The target was a DUF305 domain-containing protein from Mesorhizobium.

Target sequence: MIAAALGLAMVLSAPTFAQTNTGAMDHGSMPMGEMTGASKAYMDAMQKMDDEMGAMKMTGKPGVDFAKMMIPHHQSAIDMAKAYLESDEKDPELVKLSNEIVAAQETEIAFLKAWLEKNDQ

Starting minibinder: QSFQGFKNHKEFIVYGLRRYRSDYKSPLQYLRENSDPGSPGAKELAALGERDIRSAEDALERLAAS

Structure prediction before any mutation:
Amino acid sequence: MIAAALGLAMVLSAPTFAQTNTGAMDHGSMPMGEMTGASKAYMDAMQKMDDEMGAMKMTGKPGVDFAKMMIPHHQSAIDMAKAYLESDEKDPELVKLSNEIVAAQETEIAFLKAWLEKNDQ
Amino acid sequence: QSFQGFKNHKEFIVYGLRRYRSDYKSPLQYLRENSDPGSPGAKELAALGERDIRSAEDALERLAAS
Repeated sequence: MIAAALGLAMVLSAPTFAQTNTGAMDHGSMPMGEMTGASKAYMDAMQKMDDEMGAMKMTGKPGVDFAKMMIPHHQSAIDMAKAYLESDEKDPELVKLSNEIVAAQETEIAFLKAWLEKNDQ
Repeated sequence: QSFQGFKNHKEFIVYGLRRYRSDYKSPLQYLRENSDPGSPGAKELAALGERDIRSAEDALERLAAS
């Protein structure tokens, strides 16, 4: 049934990722056949972010809308950085950057949540 | 915008950083166009967004040099 292939292509083309065809992904293409480990975690993090940001209903309060939108945005960066840190690759620069990302983004999520507590009234 | 192959983790991270920076464009523009510019709450959020864009740009430059 071709419907599954079309659904997959539509899902992957909704983000900024390239359109997918399973056959076209074999060498350096979309790593859907390799959806284990870090590559899957990267794609899952971006897809979750896209879903949550895209489904967000604008309240009309610009700061509230911004803060609510940026929480899943920041969580995605953490998820990707952690996926790298849990991978088999240990490039020192990427390890350093990934740790920096996790620490900074966690601090900013706490800030955004505190901001919402004060201003989402 | 075909996904044509990230050869390694670095290419995924570069793509993620570009998405992170790009994803700020609409929300930050919305915040700037629709908030009172002098509002302390909106200034805090805008500063966070500008800092994060700069951090992503700095990270991209570090990775491009390596």

All structures and outcomes described here came from a structure prediction model, not from measurement, and may not reflect real binding.

The first candidate carried L31A, in the binder's first helix, where leucine had packed on the target's P62 and F66. The predicted outcome was a large loss of affinity. Alanine still touched F66 but no longer reached P62, and the binder shifted, losing second-helix contacts with the target's F111 and L94. A methyl group was probably too small to fill this hydrophobic spot. The starting design remained the running best.

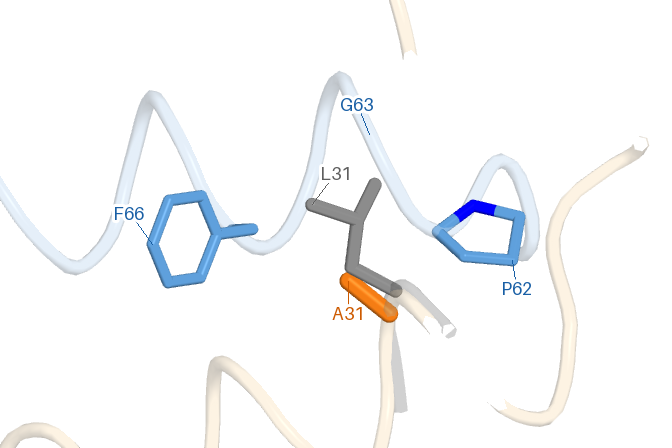
L31A beside the target's P62, G63 and F66, with the old side chain in gray, the new one in orange and target residues in blue. Throughout, dashed lines are the polar contacts of just the one model drawn; the discussion ignores those that don't recur across predictions.

Y24Q replaced a first-helix tyrosine that lay against the target's F66, M70, H73 and H74. When this swap was modeled, the complex was stabilized, and the candidate became the running best. Glutamine kept only the packing on H73, while the binder moved and its F3 reached the target's M43. The shorter reach of the new residue did not by itself explain the gain, though a slimmer, flexible polar side chain may have let the helix settle more comfortably beside the histidines.

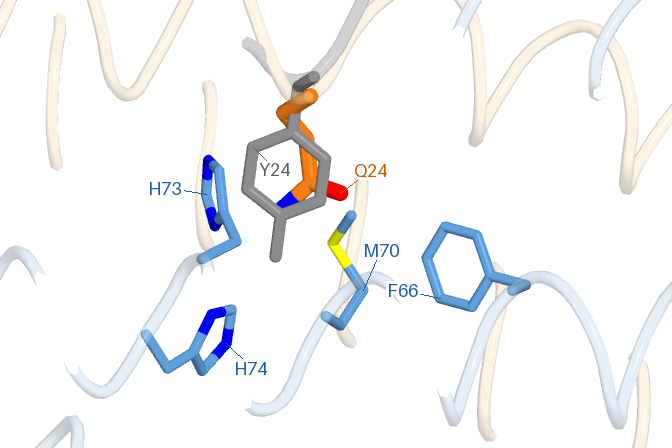
Y24Q with the target's F66, M70, H73 and H74.

The next candidate combined R19A in the first helix with E44R and R62Y in the second. R19 had formed a salt bridge with the target's D50, E44 had packed on its F111, and R62 had paired with its E100. The combination was expected to weaken binding severely, and it was dropped. The model could not place the binder with confidence. Removing the charges that complemented D50 and E100 was a plausible cause, but no swap could be singled out.

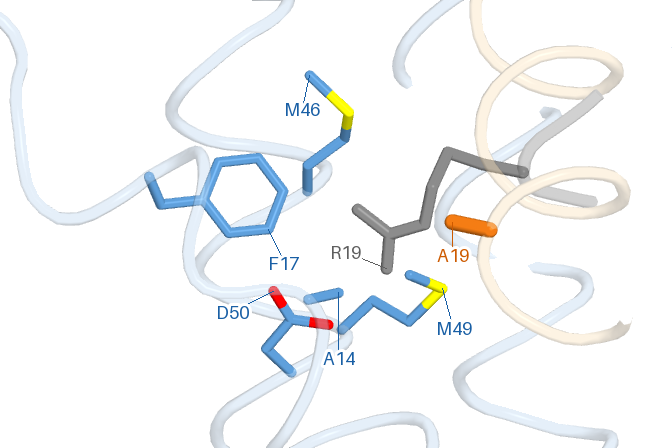
R19A, laid onto the earlier design's pose, near the target's M46, M49 and D50.

Y20F, S26P and P27I all fell in the first helix. Y20 had packed on the target's H73, H74, A77 and Q105, with a hydrogen bond to Q105 and a backbone one with H73. S26 had touched the target's M10, and P27 its F66, M69 and M70. These swaps probably left the binder holding the target less tightly, and they were not kept. Phenylalanine retained the histidine packing but neither hydrogen bond, P26 touched the target's A4, and isoleucine kept the partners of P27. The missing hydroxyl may have mattered, as may a proline at a new place in the helix.

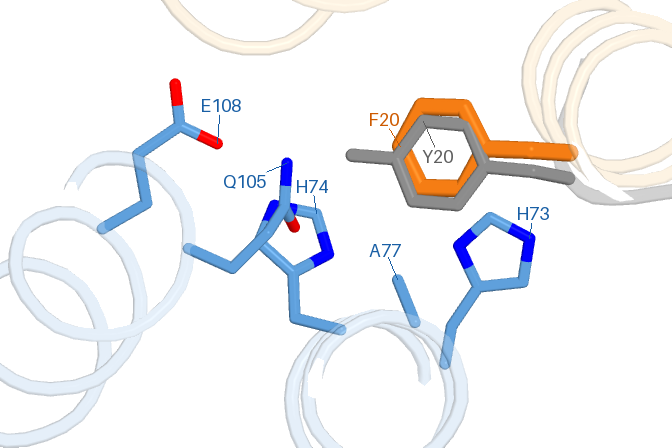
Y20F with the target's H73, H74, A77 and Q105.

G41A changed a second-helix glycine whose backbone had hydrogen-bonded to the target's W115. The prediction marked it as strongly affinity-reducing, with no reliable placement of the binder, so the running best stood. Alanine has the same backbone groups as glycine, which suggested that the added methyl either crowded the approach to W115 or disfavored the local backbone shape.

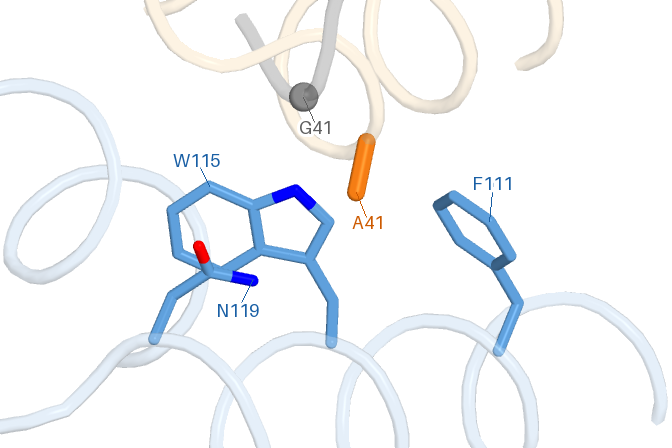
G41A, laid onto the earlier design's pose, by the target's F111, W115 and N119.

D52R reversed a charge in the second helix, where aspartate had hydrogen-bonded to the target's H74 while sitting near the like-charged E108. The computed result was a large loss of affinity, and the swap was discarded. Arginine did form a salt bridge with E108 and packed on both residues, but the hydrogen bond to H74 disappeared and the binder shifted. A short acceptor for the histidine apparently counted for more than relief of the charge repulsion, or the longer side chain fitted poorly.

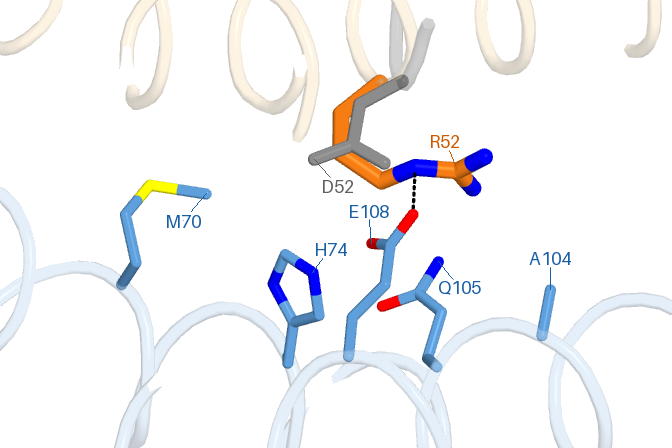
D52R with the target's H74, Q105 and E108.

K7R, L31P and L45A were tried together. K7, in a loop, had only grazed the target's M35. L31 had rested on its P62 and F66, and L45, in the second helix, on its G63, F66 and W115. When the set was modeled, the complex was greatly destabilized, and the running best was unchanged. No dependable binding arrangement emerged. Both leucines around F66 had been removed and a proline put into a helix, any of which could have contributed.

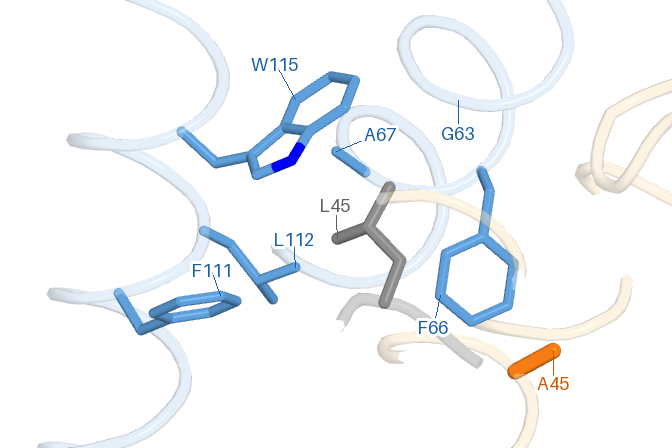
L45A, laid onto the earlier design's pose, among the target's G63, F66 and W115.

L31F put an aromatic ring in place of the leucine on the target's P62 and F66. It was expected to weaken binding substantially and was not carried forward. Phenylalanine kept those partners and added the target's G63, but the binder moved. Taken with L31A, this suggested a site with a narrow size preference, where a larger, stiffer hydrophobic group fitted no better than a small one.

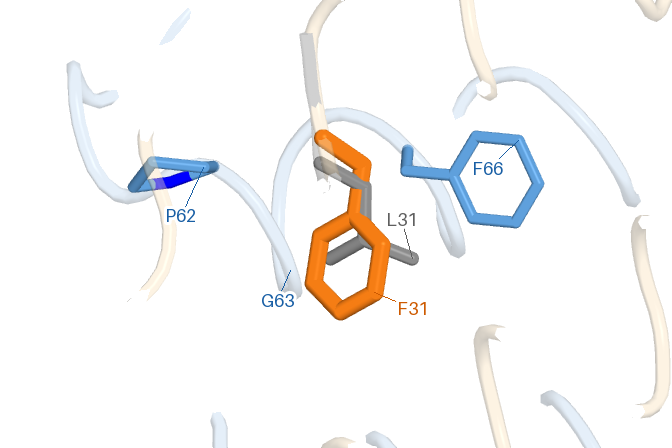
L31F against the target's P62, G63 and F66.

F3L altered the binder's N-terminal loop, where phenylalanine had packed on the target's M35, S39 and M43. The swap probably left the binder attached about as tightly as before, so the running best stayed. Leucine touched only S39 in a shifted arrangement. The methionine contacts of this loop therefore seemed to contribute little.

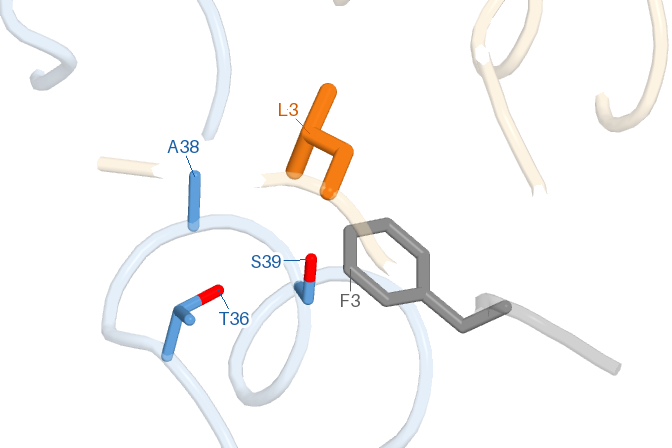
F3L near the target's T36, A38 and S39, with the old binder laid onto the new pose.

Another candidate joined K10P, R19A and L31E in the first helix. K10 had brushed the target's L94, R19 had paired with its D50, and L31 had packed on its P62 and F66. The set was predicted to be strongly affinity-reducing and was abandoned. The model found no convincing complex. A helix proline, a lost salt bridge and a carboxylate facing a hydrophobic patch were all possible causes.

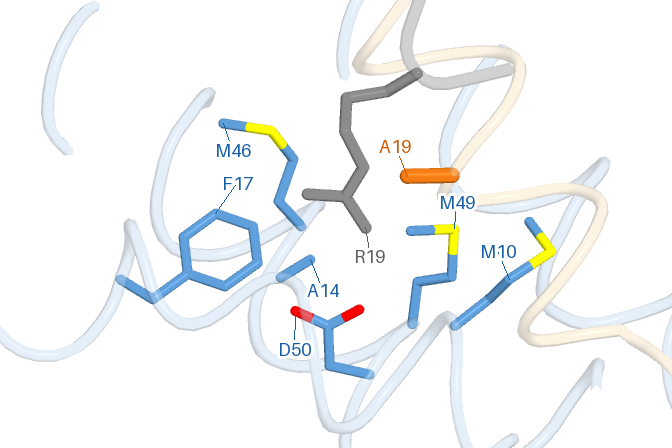
R19A, laid onto the earlier design's pose, with the target's M46, M49 and D50.

Q4R, D23Y and L31R came next. Q4, in the loop, had no consistent partner, while D23, in the first helix, had lightly touched the target's M10, M49, M70 and H73. L31 had again been on the target's P62 and F66. The prediction was a large loss of affinity, leaving the running best in place. The binder's position was too uncertain to read contacts from. A charged residue at 31 would fit the sensitivity already seen there, though the bulky tyrosine at 23 could also have interfered.

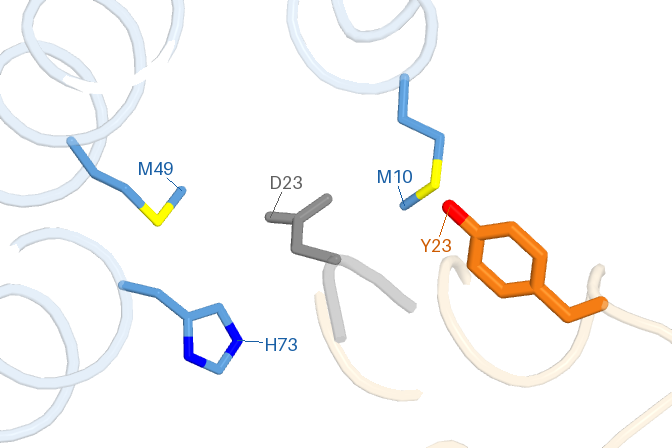
D23Y, laid onto the earlier design's pose, near the target's M10, M49 and H73.

Q1H, F12I and S26A made up the following candidate. Q1, at the binder's tip, had no lasting contact. In the first helix, F12 had packed on the target's Y42 and M80, and S26 on its M10. When these were modeled, the complex was stabilized, and the candidate became the running best. Isoleucine packed on the target's M35 and Y42, while H1 and A26 made no stable contact. As the binder shifted, its R19 gained packing on the target's M46 and its Y30 on D65, although its H9 lost a hydrogen bond to Y42. A more compact residue at 12 may have seated the helix better, and alanine favors helices more than serine does, but the contributions were not separated.

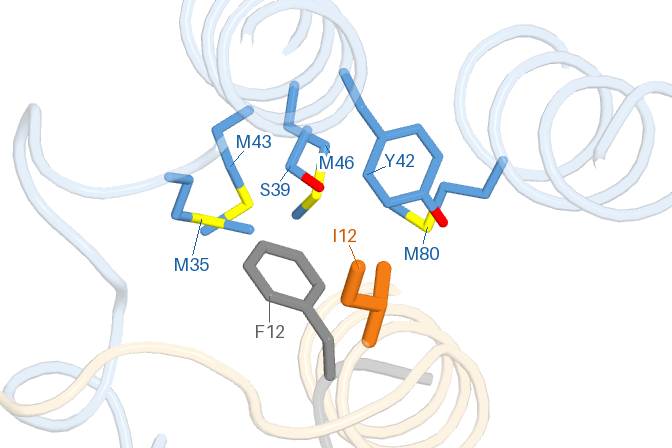
F12I with the target's M35, Y42 and M80.

R18K and P27G in the first helix were combined with S35G in the loop after it. R18 had no regular partner, P27 had packed on the target's F66, M69 and M70, and S35 had skimmed its P62. The swaps were expected to weaken binding greatly and were not adopted. K18 and G35 behaved much like their predecessors, but G27 only grazed F66, and the binder's L28 lost that ring too. The emptied hydrophobic contact was the likeliest cause, perhaps compounded by the flexibility of the new glycines.

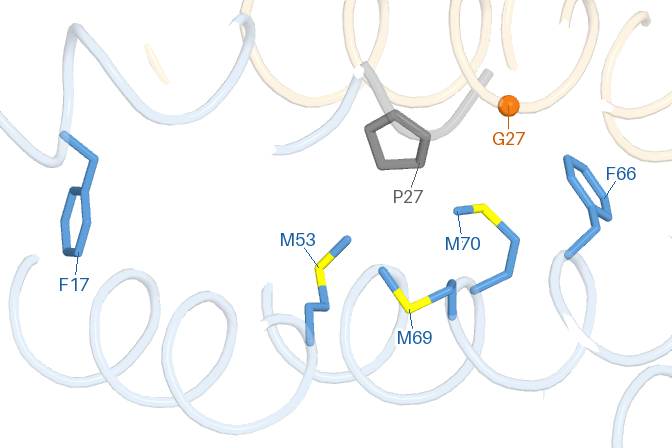
P27G facing the target's F66, M69 and M70.

H9R, P27W and Y30I spanned the first helix. H9 had packed on the target's Y84 and E89, and P27 on its F66, M69 and M70. Y30 had lain against the target's M58, P62 and D65, hydrogen-bonding to D65. This candidate probably bound far less tightly, so the running best held. Arginine added a salt bridge with E89 and packing on the target's A38 and Y42. However, tryptophan missed M70, I30 had no steady partner, and the binder's L28 came off F66. The disruption around P62 and F66 seemed to outweigh anything gained at position 9.

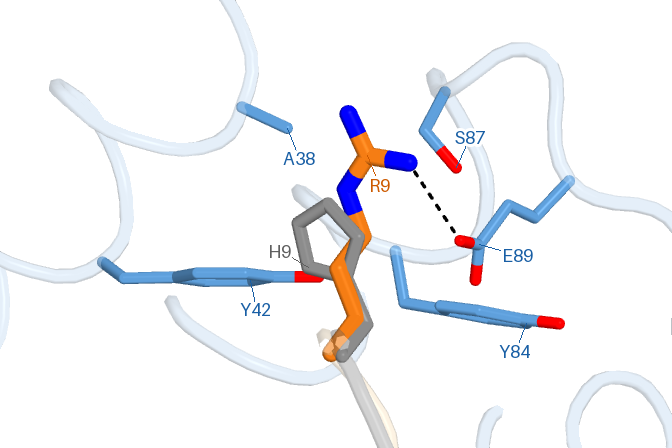
H9R with the target's Y42, Y84 and E89, with the old binder laid onto the new pose.

F3Q in the loop was tried with G16F and Y20Q in the first helix. F3 had by then been resting on the target's M30, and G16 had lain just within reach of its M80. Y20 had packed on the target's H73, H74, A77 and Q105, hydrogen-bonding with H73 and Q105. The model rated the set as affinity-reducing, and it was set aside. Q3 had no settled contact, while F16 packed on the target's Y42, M46 and M80. Q20 hydrogen-bonded to H73 and S76 and still touched A77, but lost H74 and Q105. As in the candidate with Y20F, the link to Q105 was gone, though the new bulk at 16 could also have displaced the helix.

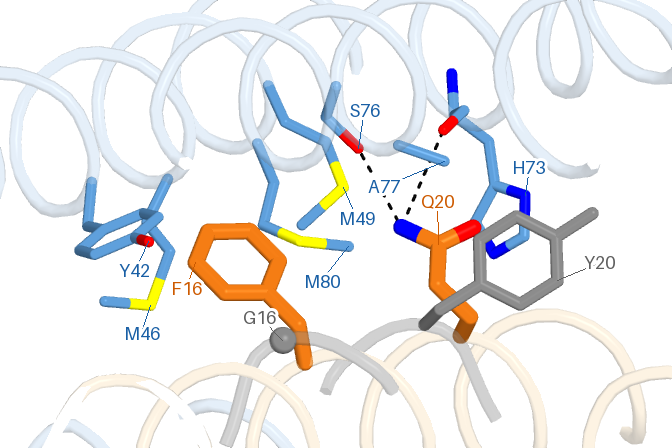
Y20Q and G16F with the target's Y42, M46, H73, S76, A77 and M80.

R19Q in the first helix was combined with E44H and R51H in the second. R19 had packed on the target's M46 and paired with its D50, E44 had touched its F111, and R51 had formed a salt bridge with its E108. The predicted outcome was a large loss of affinity, and the swaps were dropped. H44 kept F111, but Q19 had no persistent contact and H51 hardly reached E108. The binder's L28 also lost the target's F66, and its G41 the hydrogen bond to W115. Shorter, largely neutral side chains probably could not replace the arginines opposite these acidic residues.

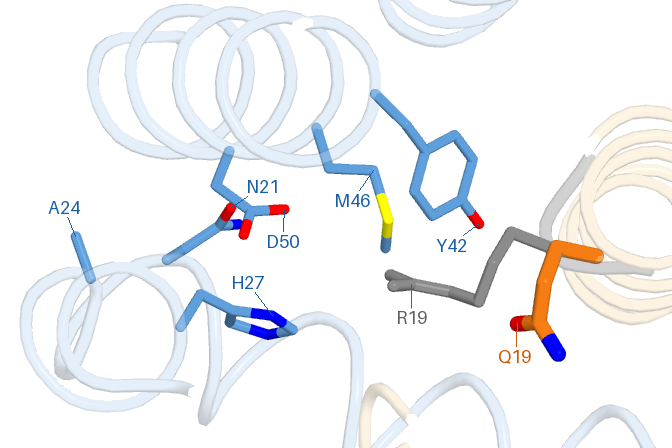
R19Q near the target's Y42, M46 and D50.

The best design overall carried Y24Q together with Q1H, F12I and S26A. It was predicted to bind far better than the starting design, with a confidently modeled interface in which its Q24 packed on the target's M70 and H73 and hydrogen-bonded to H73.

Final minibinder: HSFQGFKNHKEIIVYGLRRYRSDQKAPLQYLRENSDPGSPGAKELAALGERDIRSAEDALERLAAS

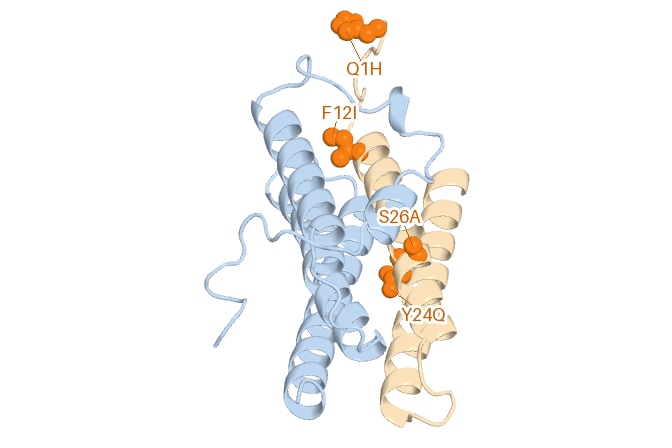
The whole final complex, with the target in pale blue, the binder in pale orange and side chains that differ from the start as orange spheres.

The predictions favored a closely fitted hydrophobic cover for the target's P62, F66, M69, M70 and W115, supplied by the binder's P27, L28, Y30, L31 and L45. The firmest evidence came from single swaps: leucine at 31 was preferred to both smaller and larger residues, and glycine at 41 to alanine. Beside the target's H73 and H74, the model preferred glutamine to tyrosine at binder position 24 and aspartate to arginine at 52.

Evidence from combined swaps was less direct. It favored keeping the binder's Y20 and Y30, whose rings packed while they hydrogen-bonded to the target's Q105 and D65, and arginines at 19, 51 and 62 opposite the target's D50, E108 and E100. Isoleucine at 12 was compatible with the target's Y42, and position 3 tolerated a smaller hydrophobic residue. The predictions argued against charges or size changes near F66, new prolines or glycines in the first helix, and trading an established hydrogen bond for an attractive-looking salt bridge.